An exposed phenylalanine sat on a strand of the target, an Sm domain-containing protein from Methanobacteriales, with both aliphatic and charged residues nearby. A series of antibody Fv variants was ranked against this protein. All structures and binding effects described here came from computation, and only experiments could confirm them.

Target sequence: MKGSDKEFRVNKQFLKFKNKNVLLTLKNNEETRGKLISIDNYLNTVLQTEEGLQFIKGTKIAFIAME

Starting Fv: VH: EVQLVESGAEVKKPGSSVKVSCKASGDSFSDYAFSWVRQAPGQGLEWMGGIFPGVSFANYAQKFQGRVTITADESTSTAYMELSSLRSEDTAVYYCARLAPESDTITRMSLAMEVWGQGTTVTVSS VL: QSALTQPASVSGSLGQSVTISCTGSSSDVERLQPVSWYQQHPGKAPNLMIYDTKRASGVSNRFSGSKSGNTASLTISGLQAEDEADYYCSSQVPARGLVFGGGTKLTVL

Numbering runs sequentially along each chain. Antibody residues carry VH or VL, and unlabelled residues belong to the target. Each variant was compared with the parent sequence, meaning the best design up to that point.

The first mutation was VL Gln92Tyr in CDR-L3. The starting Fv could not be placed reliably on the target, so the glutamine had no assignable contacts. The variant was a far better predicted binder and became the parent sequence. The tyrosine lay against Glu51 and Gly52 in a target loop. Glycine leaves the backbone exposed, which probably gave the ring a flat surface to rest on.

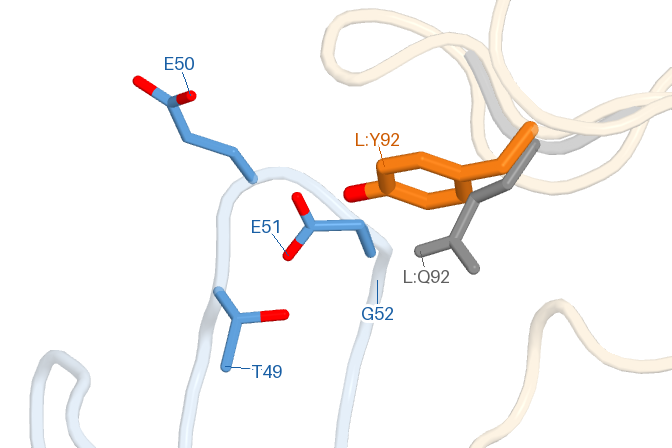
VL Gln92Tyr beside target residues Thr49 to Gly52, with the old side chain gray, the new one orange and the target's residues blue. Here and below, any dashes link polar atoms that lie close in one sampled model; a bond that most other predictions lack is treated as absent in the text.

VL Tyr92Arg replaced the ring on Glu51 and Gly52 with a positive charge. It was predicted to destabilize the complex greatly. No dependable binding geometry remained, suggesting that a flexible cation could not substitute for the ring, even beside a glutamate.

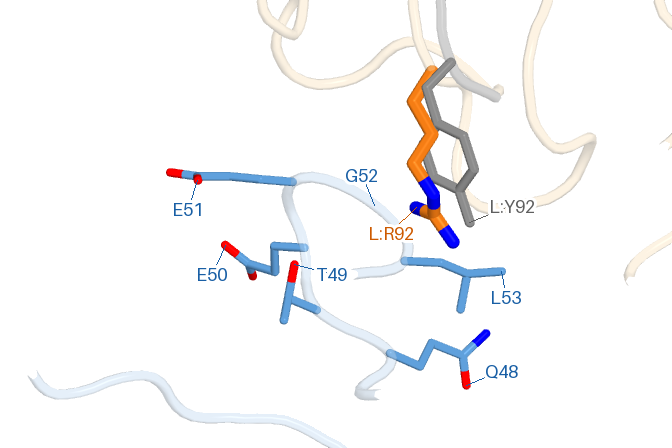
VL Tyr92Arg with the target stretch from Gln48 to Leu53.

The next variant paired VH Phe57Leu in CDR-H2 with VL Tyr92Trp. The phenylalanine had covered Ile37, Ser38 and Val46, and the tyrosine Glu51 and Gly52. The result was a poorer predicted binder. Its placement was uncertain, and neither mutation was tested alone. Leucine may have covered the patch less well, or tryptophan may have been too large for the loop.

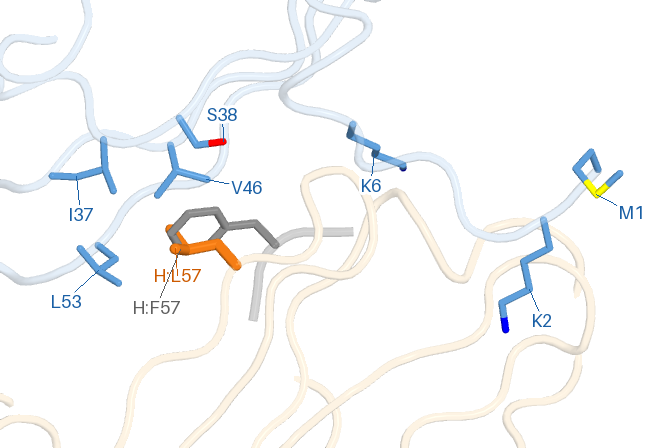
VH Phe57Leu near target residues including Ile37, Ser38, Val46 and Leu53.

VH Ala58Trp enlarged a CDR-H2 residue that had made no consistent contact with the target. Predicted binding was far poorer, and the Fv no longer had a well-defined position. The indole may have disturbed the loop that presented VH Phe57, although no contacts were available to support this.

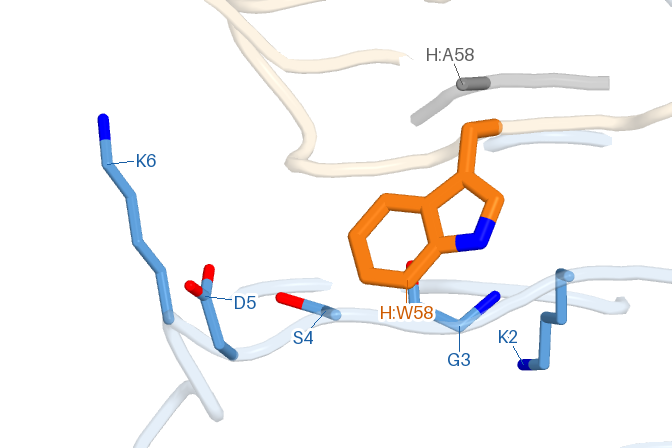
VH Ala58Trp with target residues Lys2 to Lys6.

VH Asp31Leu in CDR-H1 came together with VH Glu102Tyr in CDR-H3. The aspartate had grazed Lys57, while the glutamate had hydrogen-bonded to Gln54. The pair was predicted to destabilize the complex. Leucine leaned on Lys57, but tyrosine found no lasting partner. VH Thr107 also lost its packing against Phe55, and VH Arg108 its hydrogen bond to Thr49. A loosened CDR-H3 plausibly outweighed the new contact, though the two effects could not be separated.

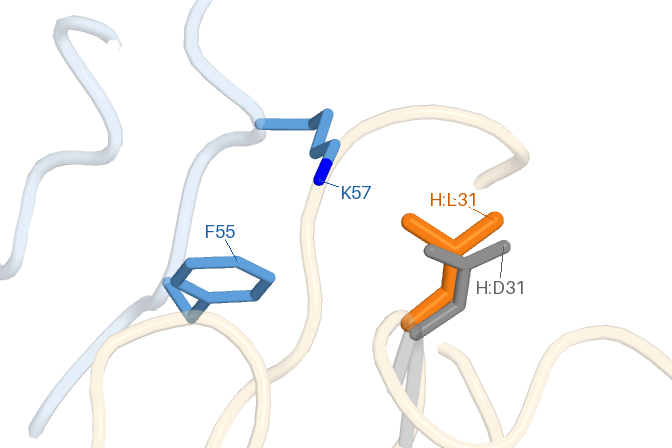
VH Asp31Leu beside the target's Phe55 and Lys57.

VH Phe57Tyr and VH Arg108Gly were then combined. The phenylalanine had rested on Ile37, Ser38 and Val46, and the CDR-H3 arginine had run along Glu51 and Gln54, hydrogen-bonding to Thr49. This variant was a poorer predicted binder. Tyrosine kept Ile37 and Val46 but lost Ser38, and glycine only brushed Leu53 and Gln54. The cost could have come from the missing arginine, from a hydroxyl on a largely nonpolar patch, or from both.

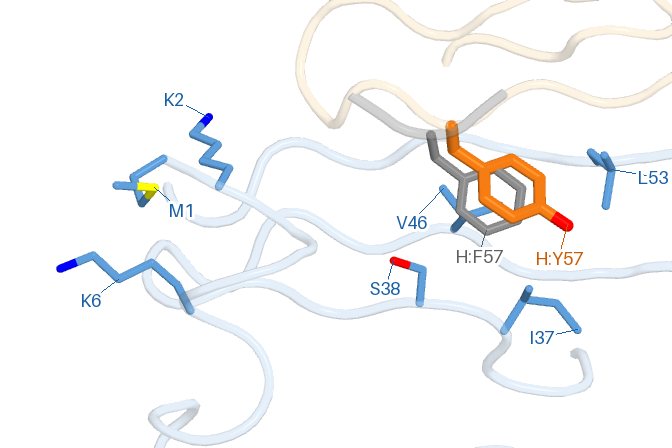
VH Phe57Tyr with target residues including Ile37, Ser38 and Val46.

VH Ser56Asp added a charge at a CDR-H2 position with no regular target partner. The mutation was predicted to destabilize the complex. Aspartate found no partner either, while in CDR-H3, VH Thr105 lost Lys60, and VH Arg108 and VH Ser110 lost contacts with Glu51. The effect therefore seemed indirect, perhaps a shift in how the Fv sat.

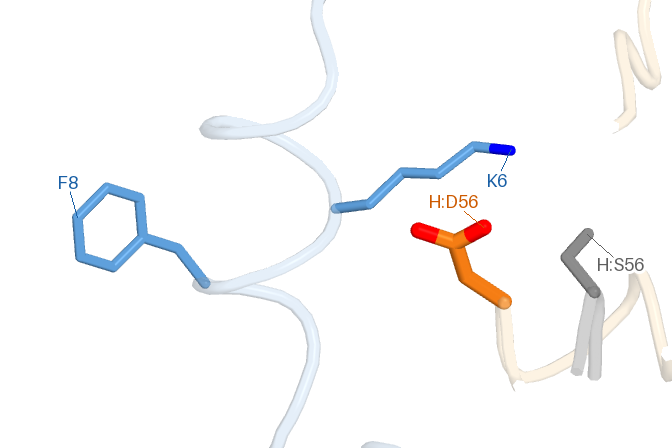
VH Ser56Asp with the target's Lys6 and Phe8.

VH Met109Trp altered a CDR-H3 residue whose backbone had hydrogen-bonded to that of Leu53. A large predicted destabilization followed, leaving no trustworthy model of the complex. Backbone pairing requires a close approach, which the rigid, bulky indole may have prevented.

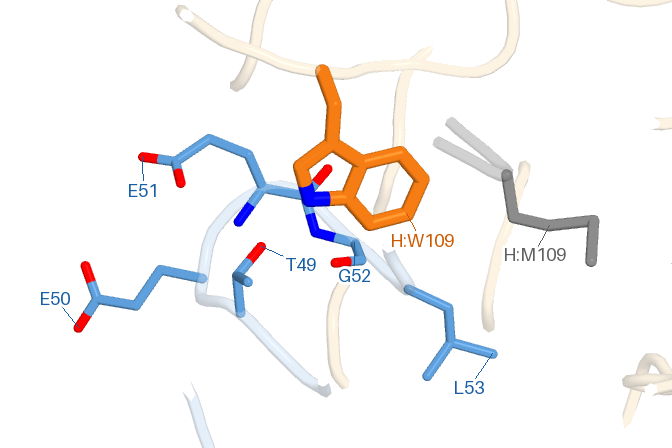
VH Met109Trp alongside target residues Thr49 to Leu53.

Another variant carried VH Val55Ile in CDR-H2 and VH Leu111Gly in CDR-H3. The valine had touched Asp40, Asn44 and Phe55, whereas the leucine had no persistent target contact. Together they were predicted to stabilize the complex greatly, and both entered the parent sequence. Isoleucine kept the valine's partners and also reached Ser38, Ile39 and Val46, while glycine stayed uninvolved. Fuller packing across the strands was a plausible reason, but the glycine might also have helped CDR-H3 settle, so neither could be credited alone.

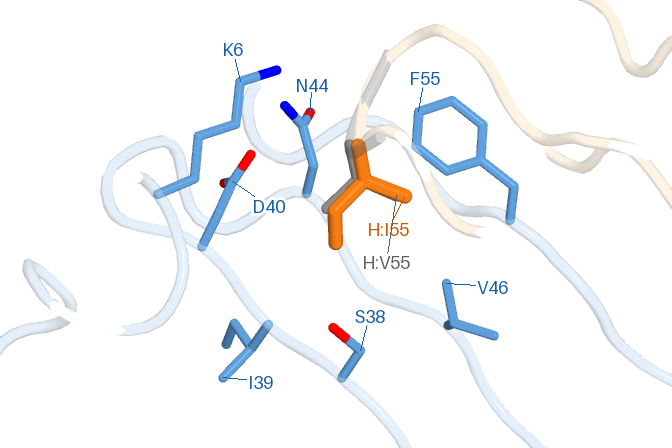
VH Val55Ile among target residues including Ser38, Ile39, Asp40, Asn44, Val46 and Phe55.

VH Phe52Tyr added a hydroxyl to the CDR-H2 ring that lay against Val46, Leu53, Gln54 and Phe55. This made a far poorer predicted binder. The contacts did not explain it, since tyrosine kept all those partners and added a hydrogen bond to the Leu53 backbone. Burying the hydroxyl may have cost more than the bond returned.

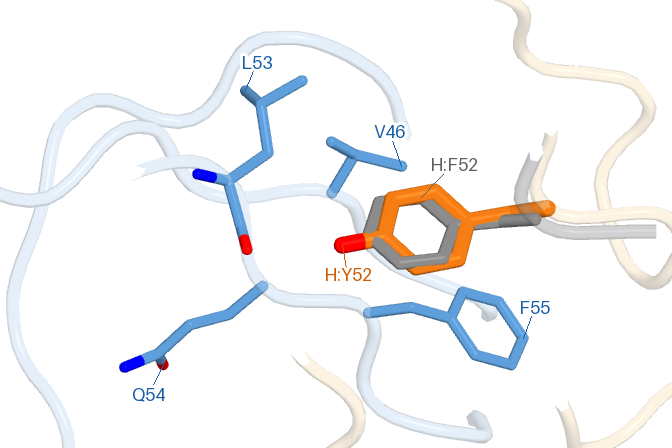
VH Phe52Tyr with the target's Val46, Leu53, Gln54 and Phe55.

VH Phe52Tyr was also tried with VH Gly54Glu. In the parent sequence, the phenylalanine occupied that same patch and the glycine's backbone hydrogen-bonded to Asn44. The combination was predicted to destabilize the complex, though less severely than the tyrosine alone. Tyrosine again bonded to the Leu53 backbone but no longer packed against that residue. Glutamate lay along Asn44 and Phe55 and formed a salt bridge with Lys57, which may have offset part of the penalty.

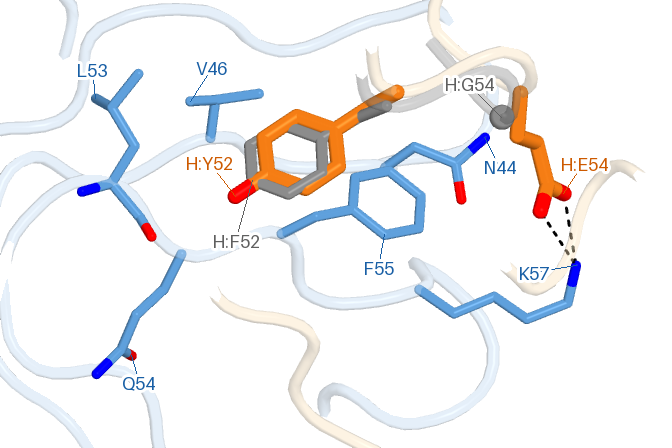
VH Phe52Tyr and VH Gly54Glu with target residues including Asn44, Leu53, Phe55 and Lys57.

VH Thr107Val exchanged a hydroxyl for a methyl group where the CDR-H3 backbone paired with that of Phe55. Predicted binding was essentially unchanged, and the parent sequence kept threonine. Valine preserved the backbone bond and rested against Phe55, while VH Arg108 lost its packing on Glu51. Either beta-branched side chain apparently supported the pairing.

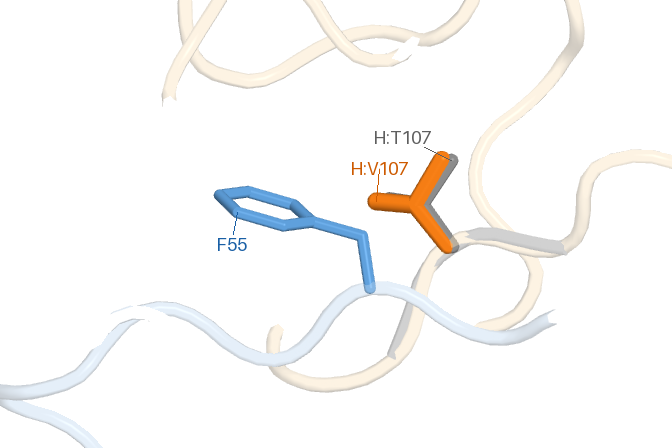
VH Thr107Val next to the target's Phe55.

VH Ser30Val in CDR-H1 was joined by VH Ser103Tyr in CDR-H3. The first serine had only skimmed Phe55, and the second had hydrogen-bonded to Glu30. The variant came out as a poorer predicted binder. Valine remained marginal, tyrosine made only glancing contact with Glu30, and VH Arg108 stopped packing against Glu51. Trading a hydrogen bond for bulk that gained no packing was a possible cause, though neither mutation was isolated.

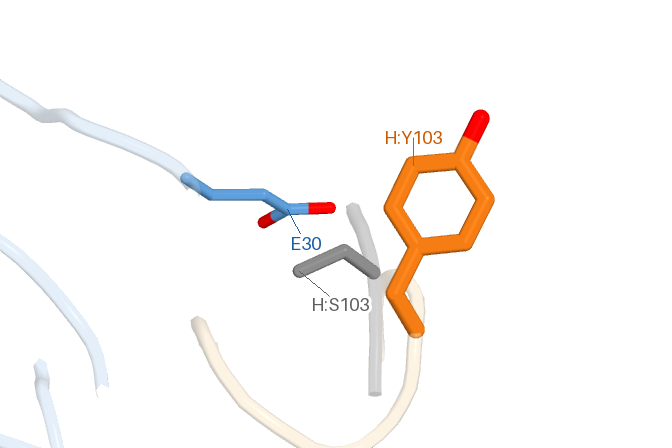
VH Ser103Tyr near the target's Glu30.

VH Thr105Trp replaced a CDR-H3 threonine that had contacted Leu26 and Lys60 and hydrogen-bonded to Glu30. The predicted stability of the complex stayed about level, and the mutation was not kept. Tryptophan spread over Leu26, Lys27, Asn28 and Lys60, so the broader contact may have balanced the lost hydrogen bond.

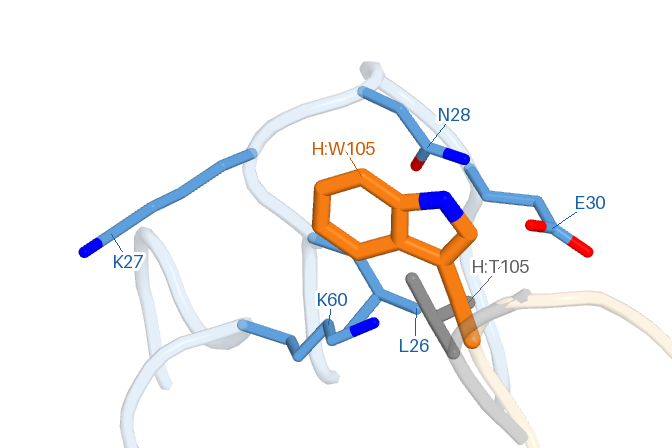
VH Thr105Trp with the target's Leu26, Lys27, Asn28, Glu30 and Lys60.

VH Thr105Gly removed the same side chain from its place by Leu26, Glu30 and Lys60. It was predicted to stabilize the complex and was retained. Glycine only lightly touched Leu26, Asn28, Phe55 and Lys60, but other contacts shifted. VH Asp104 gained a backbone hydrogen bond to Asn28 and contact with Glu30, and VH Asp31 settled against Lys57. Meanwhile, VH Ile106 lost its packing on Leu26, as did VH Arg108 on Glu51 and Gln54. Since tryptophan had been tolerated, backbone freedom seemed a likelier explanation than relief of crowding.

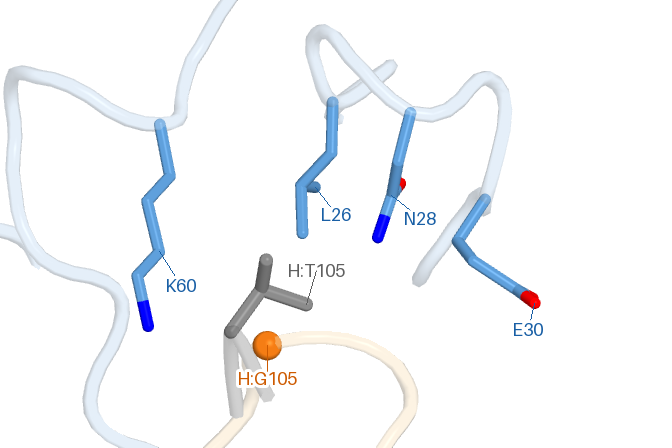
VH Thr105Gly with the target's Leu26, Asn28, Glu30 and Lys60.

This variant was the best of the series and a far better predicted binder than the starting Fv, with a confidently modelled interface. It carried VL Gln92Tyr, VH Val55Ile, VH Leu111Gly and VH Thr105Gly.

Final Fv: VH: EVQLVESGAEVKKPGSSVKVSCKASGDSFSDYAFSWVRQAPGQGLEWMGGIFPGISFANYAQKFQGRVTITADESTSTAYMELSSLRSEDTAVYYCARLAPESDGITRMSGAMEVWGQGTTVTVSS VL: QSALTQPASVSGSLGQSVTISCTGSSSDVERLQPVSWYQQHPGKAPNLMIYDTKRASGVSNRFSGSKSGNTASLTISGLQAEDEADYYCSSYVPARGLVFGGGTKLTVL

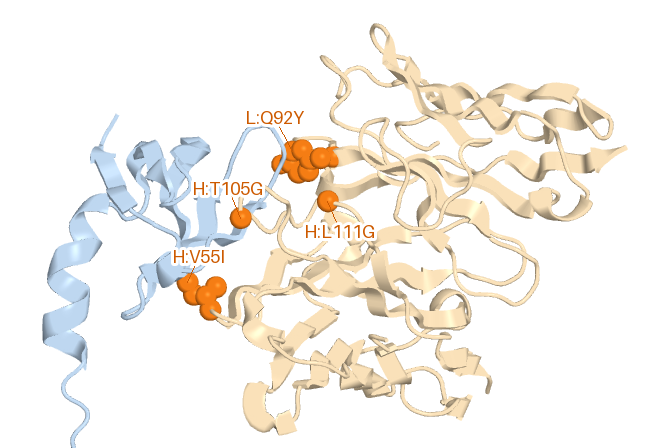
The whole final complex, with the target pale blue, the Fv pale orange and side chains that differ from the start as orange spheres.

Overall, the predictions favored a nonpolar CDR-H2 face over the strands around Val46 and Phe55, built from VH Phe52, VH Ile55 and VH Phe57. Beside it, VH Thr107 and VH Met109 paired with the backbones of Phe55 and Leu53, and aliphatic VH Ile106 covered Thr32, Gln54 and Ile56. Glycine was preferred at VH position 105. At the acidic loop, the preferred residue was VL Tyr92, which finally lay across Glu50, Glu51 and Gly52 and hydrogen-bonded to Gln48. Complementary charges completed the site, with salt bridges from VH Asp31 to Lys57 and from VH Arg108 to Glu51.

The predictions weighed most heavily against tyrosine at VH 52, tryptophan at VH 58 or VH 109, and arginine at VL 92. Aspartate at VH 56 was also disfavored. Variants that removed the polar contacts of VH Glu102, VH Ser103 or VH Arg108 were poorer predicted binders too, although each carried a second mutation.